Researcher: A lone phenylalanine sits among the aliphatic and charged side chains of this mostly helical site on V-type proton ATPase subunit E from Clostridiaceae. The binder is a 76-residue minibinder.

The target sequence, possibly one domain of the protein: MNSIDSLKERLLSEDMKKASDIEQEARKKADEILEQANIKANQIVEEVKQKAEKDGKDRKERMIARAELESRNIILQAKQEAIDLILNEVINKINNMSKNEYSILINKMIINNVQTGEEEIVLSIRDKDRVSINLDEINKTLVAGGKRGLLRINPEYADIPSGFILRKSGLEINCTFEALIRGLRDELEAEVASVLF

The starting binder: MSEKELDKLLFRLIVLVVLELIPGLTESEVEEIVTAIAESLGLKAVDFKFKGDTVTVVLDDGDERTFPGKFIPDDN

Backbone model:
């Protein structure tokens, strides 16, 4: 082995050591990078899990609240329908009164709803042969009460389910049983609800 | 709810509507109308008690209902 070959071997040995040291330092840094990346990945996974659990809980709570509101609306609608059916039966019973009793009712309703005594009475077509109106007695009663005694019955009938209309100068007062019961609805609903519910 | 309970509810509501809408009925007119309402529902009114601004209707089973109103005494 000559002196040139010995120098070559020493230079190669030093380059291999430098390469080994560089490789070892690179592996150490790579291991540190992987460890930090794994720690961050675990933190992200945990954060995503917690967010998903919270979002899932919040969604469930909103779904339950919406279902409860919808259930209350269905029950409320059913109660309102039952009340409406009973109030319609009240109207039907009034409409099926005898001619004598119905006439008493209608004559009193006219007196009680007249404002001036100059109104025109428009009867329901359904009452054409059902009601007896004593117009002279009504007008006398109105005069005694300090009103005009000038009511007239319109020869034409209205297409209304029951009762009458009072008309003066383009102003109409709707005196159907449906309209009058609508004015009493809150009182009647309370009475029905106390028995049904 | 029994059919009898429904009939009594309808009786109360029909009488309430009639008496609220029509002030100034005579006592005889109230008795005639309320009796007819009761009969249409298979009920029987057996007594009427007018006191101040009320009428109490007594059914044949002893049940009583009181209604508000101003009534004109009969003129005899």
């Amino acid at each position: 082995m000559n002196s040139i070959d010995s120098l070559k071997e020493r230079l190669l040995s030093e380059d291999m050591k430098k390469a080994s040291d560089i490789e070892q330092e690179a592996r150490k840094k790579a291991d540190e990078i992987l460890e930090q990346a794994n720690i961050k990945a675990n933190q992200i996974v945990e954060e995503v899990k917690q967010k998903a659990e919270k979002d899932g809980k919040d969604r469930k709570e909103r779904m339950i609240a919406r279902a409860e509101l919808e259930s209350r609306n269905i029950i409320l609608q059913a109660k309102q329908e039952a009340i409406d059916l009973i109030l319609n039966e009240v109207i039907n019973k009034i409409n099926n009164m005898s001619k004598n009793e119905y006439s008493i009712l209608i004559n009193k309703m006219i007196i009680n709803n007249v404002q001036t005594g100059e109104e025109e009475i428009v009867l329901s077509i359904r009452d054409k042969d059902r009601v007896s109106i004593n117009l002279d007695e009504i007008n006398k009663t109105l005069v005694a009460g300090g009103k005009r005694g000038l009511l007239r019955i319109n020869p034409e009938y209205a297409d209304i389910p029951s009762g009458f209309i009072l008309r003066k100068s383009g102003l109409e007062i709707n005196c159907t049983f449906e309209a009058l019961i609508r004015g009493l609805r809150d009182e009647l609903e309370a009475e029905v609800a106390s028995v049904l519910f | 709810m029994s059919e009898k309970e429904l009939d009594k509810l309808l009786f109360r509501l029909i009488v309430l509507v009639v008496l609220e809408l029509i002030p100034g009925l005579t006592e005889s007119e109230v008795e005639e109308i309320v009796t007819a309402i009761a009969e249409s529902l298979g009920l029987k009114a057996v007594d009427f008690k007018f006191k101040g601004d009320t009428v109490t209707v007594v059914l044949d089973d002893g049940d009583e209902r009181t209604f508000p109103g101003k009534f004109i005494p009969d003129d005899n």

Modeller: All structures and binding effects here are computed predictions, not experimental measurements. The binder's first helix lies along target residues including V90, L188 and V192. The following loop reaches K108 and N112, and the second helix meets E101 and I104. Each candidate is compared with the parent, the best design so far.

Researcher: What does L10H do in the binder's first helix?

Modeller: Computed binding stays about level. Histidine rests against the target's E89 as leucine does, so this contact seems to tolerate a polar ring.

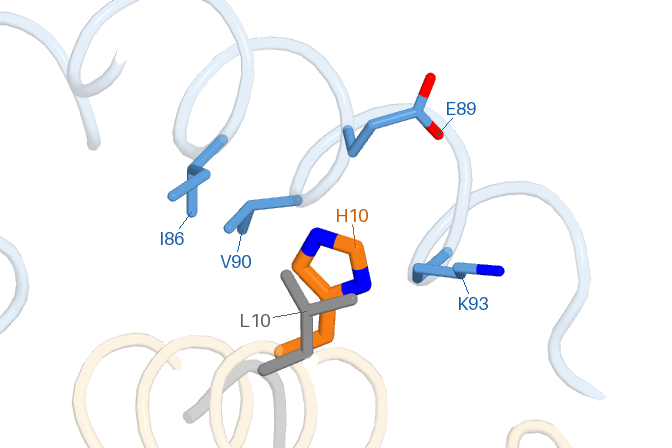
L10H beside target residues I86, E89, V90 and K93, with the old side chain gray, the new one orange and the target blue. The close-ups each come from a single predicted structure, whose polar contacts are dashed; the text counts only contacts that most of the models share.

Researcher: And A36Q, in the second helix?

Modeller: It makes little difference to computed binding. Alanine touches the target's E101, and the longer glutamine also reaches M97. There appears to be room here, but no reward for filling it.

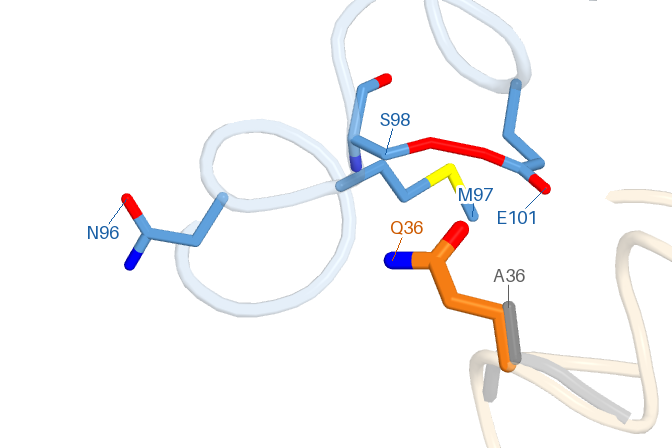
A36Q with target residues N96, M97, S98 and E101.

Researcher: How does L41M fare, further along that helix?

Modeller: Computed binding holds steady. Methionine, another greasy side chain, simply takes over leucine's contact with the target's K93.

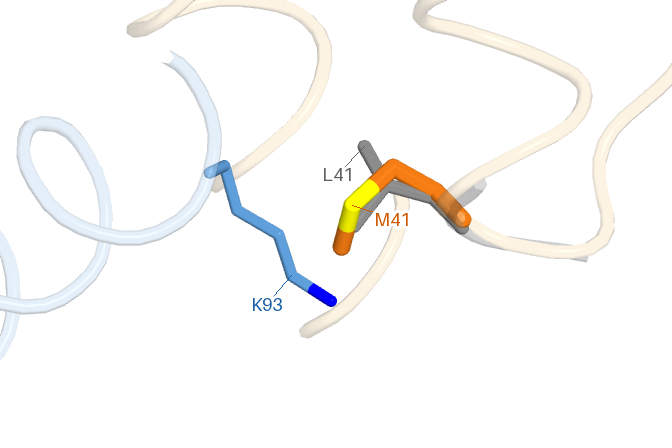
L41M with target residue K93.

Researcher: What about L9W, in the first helix?

Modeller: There is no real change in computed binding. Leucine meets the target's V195, while tryptophan spreads onto I86 and V192 too. Binder M1 loses target L196, however, and the wider hydrophobic coverage brings no net gain.

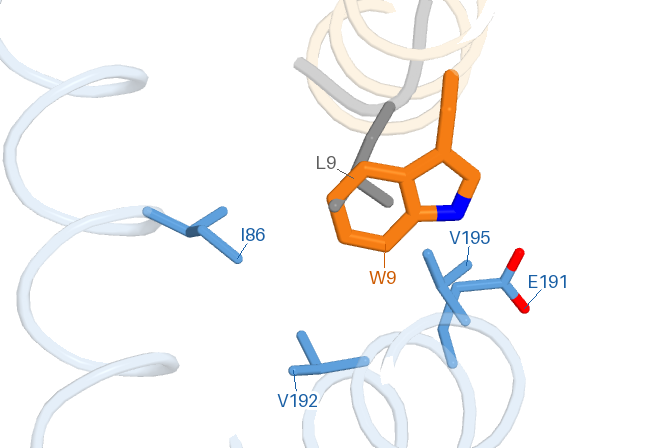
L9W with target residues I86, E191, V192 and V195.

Researcher: What comes of E20H, late in the same helix?

Modeller: Computed binding barely moves. The glutamate lies against target L184, near the like charge of E187. Histidine removes that pairing and adds L180, but binder L21 loses L184 and P23 loses its backbone hydrogen bond to target N112. These effects may cancel.

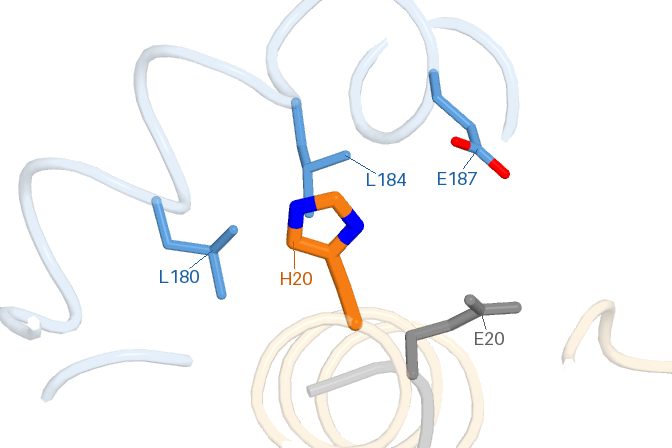
E20H with target residues L180, L184 and E187.

Researcher: And L16I, about a turn earlier?

Modeller: Computed binding goes up, and this candidate becomes the parent. Leucine touches the target's E187 and L188; isoleucine keeps L188 and trades E187 for E191. Branching closer to the backbone may fit this surface better, though so modest a shift does not fully explain the gain.

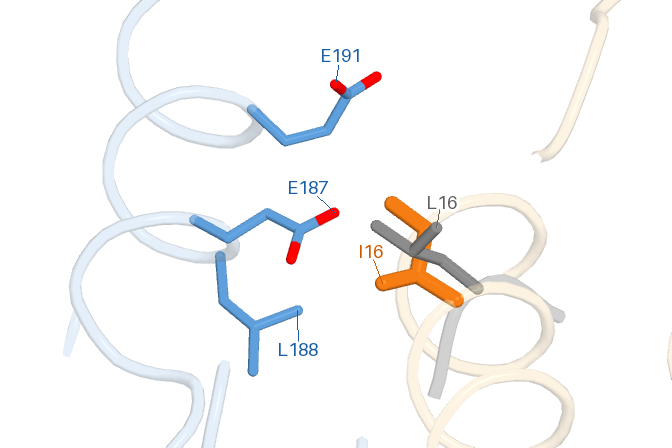
L16I with target residues E187, L188 and E191.

Researcher: What happens with L21A, at the end of that helix?

Modeller: Up goes computed binding, so the mutation joins L16I in the parent. Leucine contacts the target's M109, L180 and that phenylalanine, F177, while alanine keeps only M109. Binder V17 now reaches L180, and binder E20 and E32 no longer sit near the like charges of target E187 and E101, although E32 loses its hydrogen bond to N100. The smaller side chain may let the helix settle more comfortably.

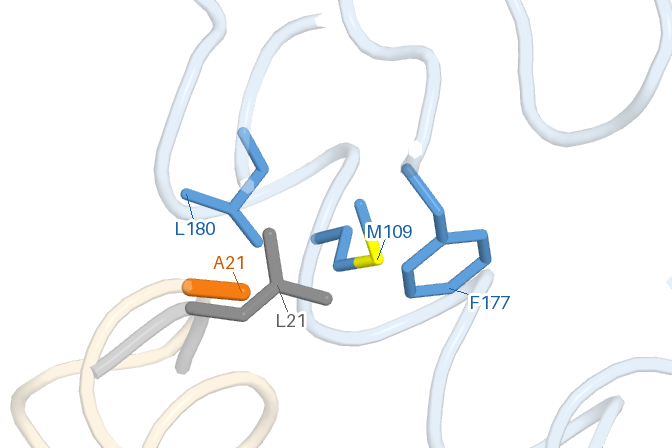
L21A with target residues M109, F177 and L180.

Researcher: What about I22T, in the adjoining loop?

Modeller: It raises computed binding and is carried forward. Threonine keeps isoleucine's contacts with target L105 and K108 but gives up M109. The backbones of binder P23 and G24 gain hydrogen bonds to N112 and K108 respectively, while binder E29 loses its salt bridge to K108. A smaller, polar residue plausibly lets the loop lie where its backbone can bond.

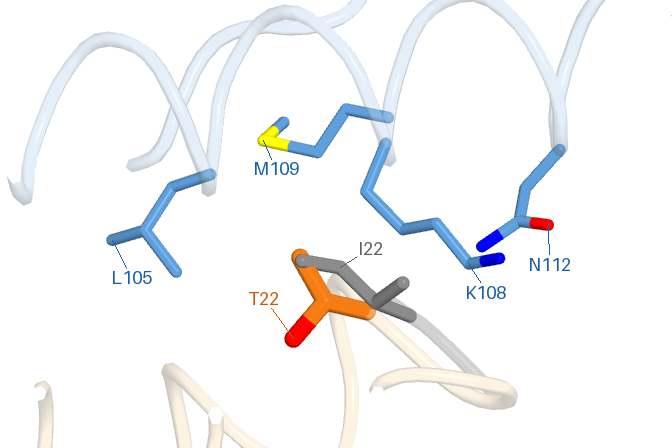
I22T with target residues L105, K108, M109 and N112.

Researcher: How does E29I do, in the second helix?

Modeller: Computed binding is much the same. In this parent the glutamate leans on target I104, which isoleucine only grazes. The added hydrophobic side chain seems to find little to cover.

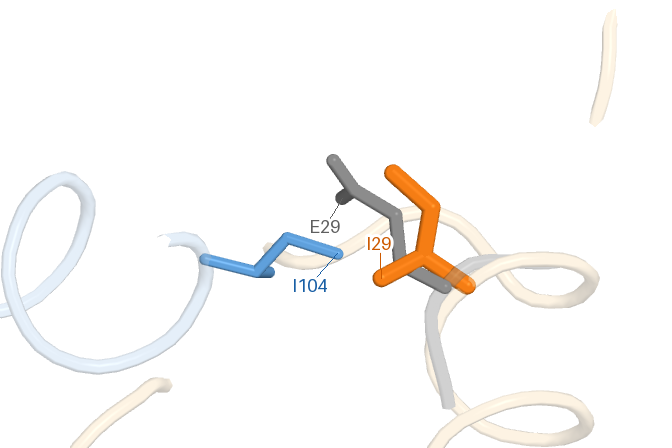
E29I with target residue I104.

Researcher: And A36L, in the same helix?

Modeller: It leaves computed binding about where it is. Leucine adds target I104 to alanine's E101 contact, while binder L10 and I14 shuffle partners around V90, K93 and I94. As with glutamine, extra reach earns nothing evident.

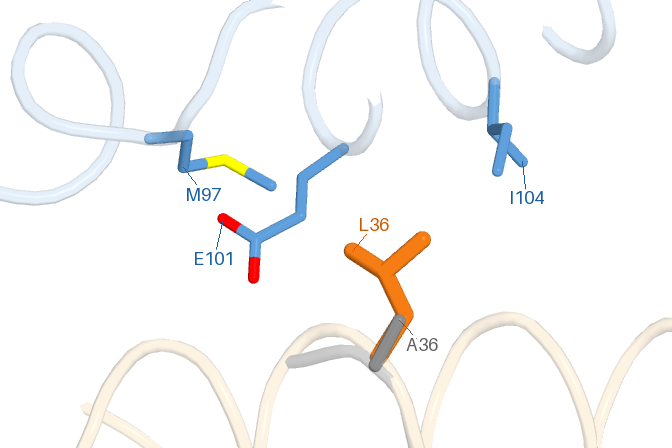
A36L with target residues M97, E101 and I104, the old binder laid onto the new pose.

Researcher: What does L9D do in the first helix?

Modeller: Computed binding goes down sharply. The parent's leucine covers target E191, V192 and V195, but aspartate keeps only V195. Binder M1, L13 and V17 also lose contacts. A short, negative side chain probably suits neither the valines nor the nearby glutamate, whereas hydrophobic tryptophan is tolerated.

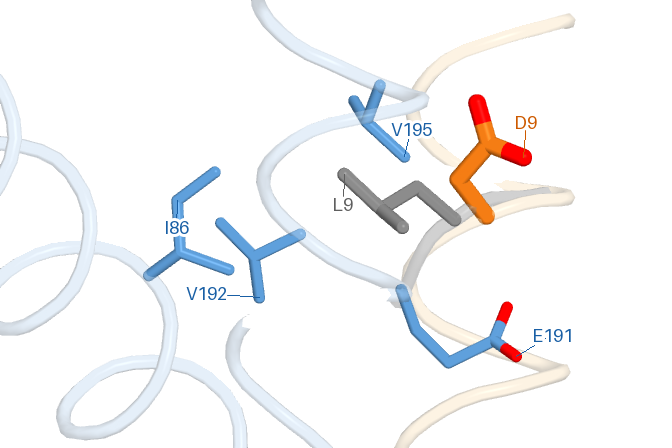
L9D with target residues I86, E191, V192 and V195.

Researcher: What about L41H, in the second helix?

Modeller: No appreciable shift in computed binding follows. Histidine lies against target K93 just as leucine does, suggesting that this contact need not be greasy.

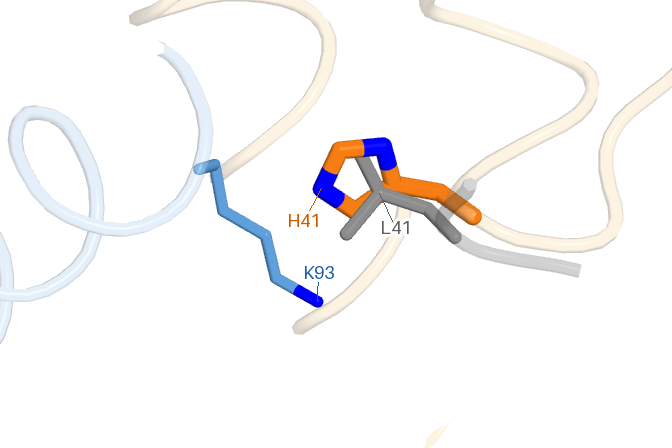
L41H with target residue K93.

Researcher: And L41E at the same position?

Modeller: Computed binding is essentially unchanged. Glutamate keeps the K93 contact and adds a salt bridge to it. The cost of stripping water from both charges may offset their attraction.

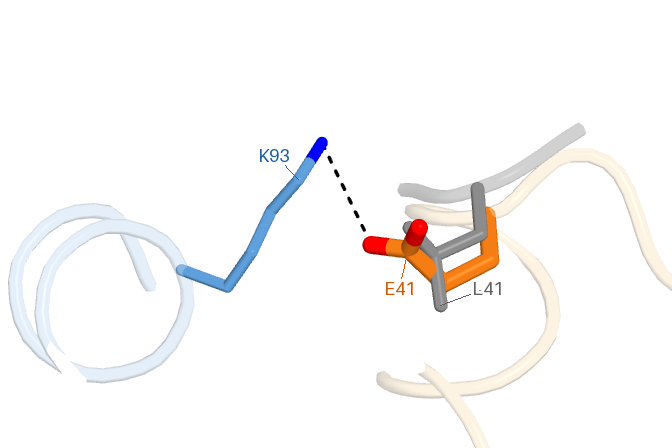
L41E with target residue K93.

Researcher: How does L13G fare, midway along the first helix?

Modeller: The mutation sends computed binding down. Leucine nestles among target V90, L188, E191 and V192, whereas glycine scarcely brushes V90 and L188. That likely leaves a hydrophobic hollow unfilled, and glycine also tends to loosen helices.

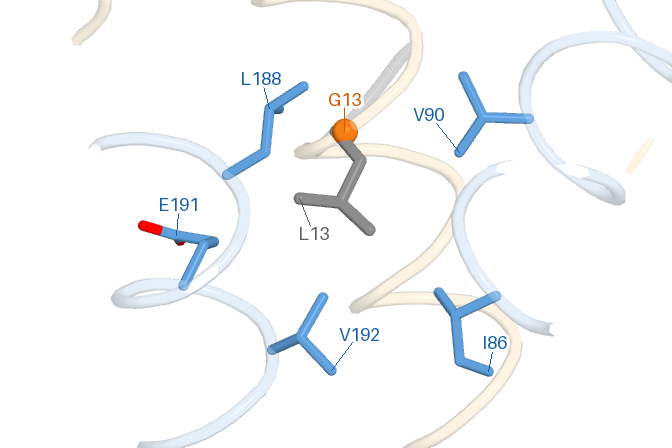
L13G with target residues I86, V90, L188, E191 and V192.

Researcher: And its neighbor, with I14Y?

Modeller: Computed binding drops steeply. Isoleucine sits against target V90 and K93. Tyrosine leaves V90, reaches I94 and M97, and hydrogen-bonds to the K93 backbone, while binder V17 loses I94. The ring may be too bulky for the snug fit that isoleucine makes, despite its new contacts.

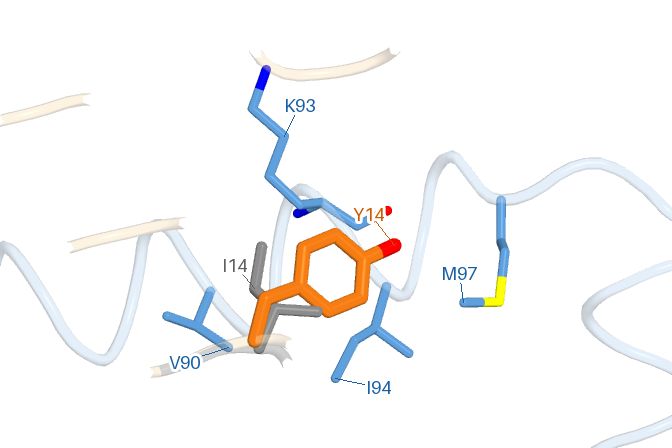
I14Y with target residues V90, K93, I94 and M97.

Researcher: What comes of L10I, a turn earlier?

Modeller: Computed binding stays close to the parent's. Isoleucine keeps leucine's contact with target E89, and binder I14 picks up I94. Together with histidine, this suggests a permissive position.

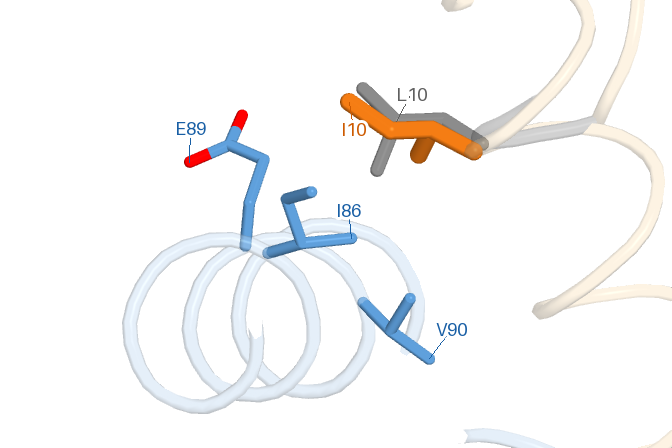
L10I with target residues I86, E89 and V90.

Researcher: What does E29R do in the second helix?

Modeller: It has little effect on computed binding. Arginine rests on target I104 as glutamate does, and binder I33 loses L105. Negative, positive and neutral side chains fare alike, so charge seems unimportant here in this parent.

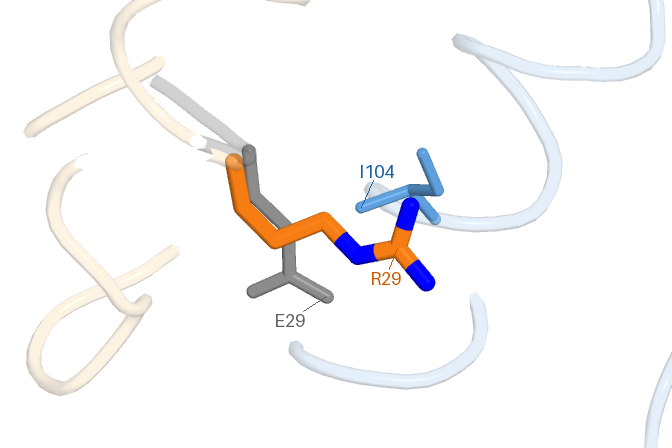
E29R with target residue I104.

Researcher: And R12K, in the first helix?

Modeller: Computed binding remains about even. Lysine preserves arginine's salt bridge to target E191 and also lies against it, while binder L9 and R65 lose their contacts with that glutamate. Either positive side chain seems to serve.

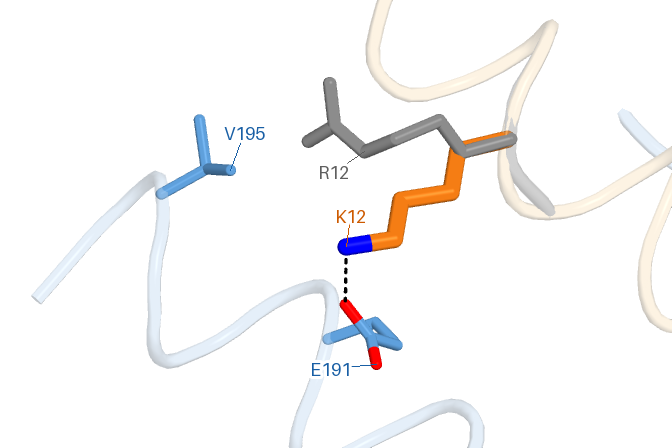
R12K with target residues E191 and V195.

Researcher: Which design is best overall?

Modeller: The one carrying L16I, L21A and I22T. Its computed binding is far above the starting binder's, and its interface is predicted with confidence.

Its sequence: MSEKELDKLLFRLIVIVVLEATPGLTESEVEEIVTAIAESLGLKAVDFKFKGDTVTVVLDDGDERTFPGKFIPDDN

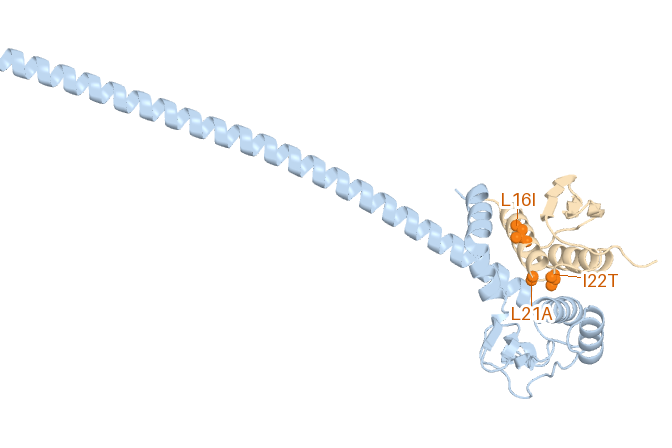
The whole final complex, with the target pale blue, the binder pale orange and side chains that differ from the start as orange spheres.

Researcher: So what does this target want from a binder?

Modeller: The predictions favor a hydrophobic face on the binder's first helix, with side chains sized to fit. Position 9 wants a sizeable nonpolar residue against target V192 and V195. Leucine at 13 fills the space among V90, L188 and V192, and isoleucine at 14 fits against V90 and K93. Isoleucine is preferred to leucine at 16, beside L188. Binder V17 lies among target I94, F177, L180, I181 and L188, though no candidate changes it.

Where the helix ends, smaller residues are favored: alanine at 21 against M109, and threonine at 22, with the loop backbone bonding to K108 and N112. Either arginine or lysine at 12 pairs with E191. Binder positions 10, 20, 29, 36 and 41 accept the substitutions tried without a predicted gain.

The changes to avoid are aspartate at 9, glycine at 13 and tyrosine at 14. In these predictions, an extra contact, hydrogen bond or salt bridge counts for less than how well the first helix and its loop fit as a whole.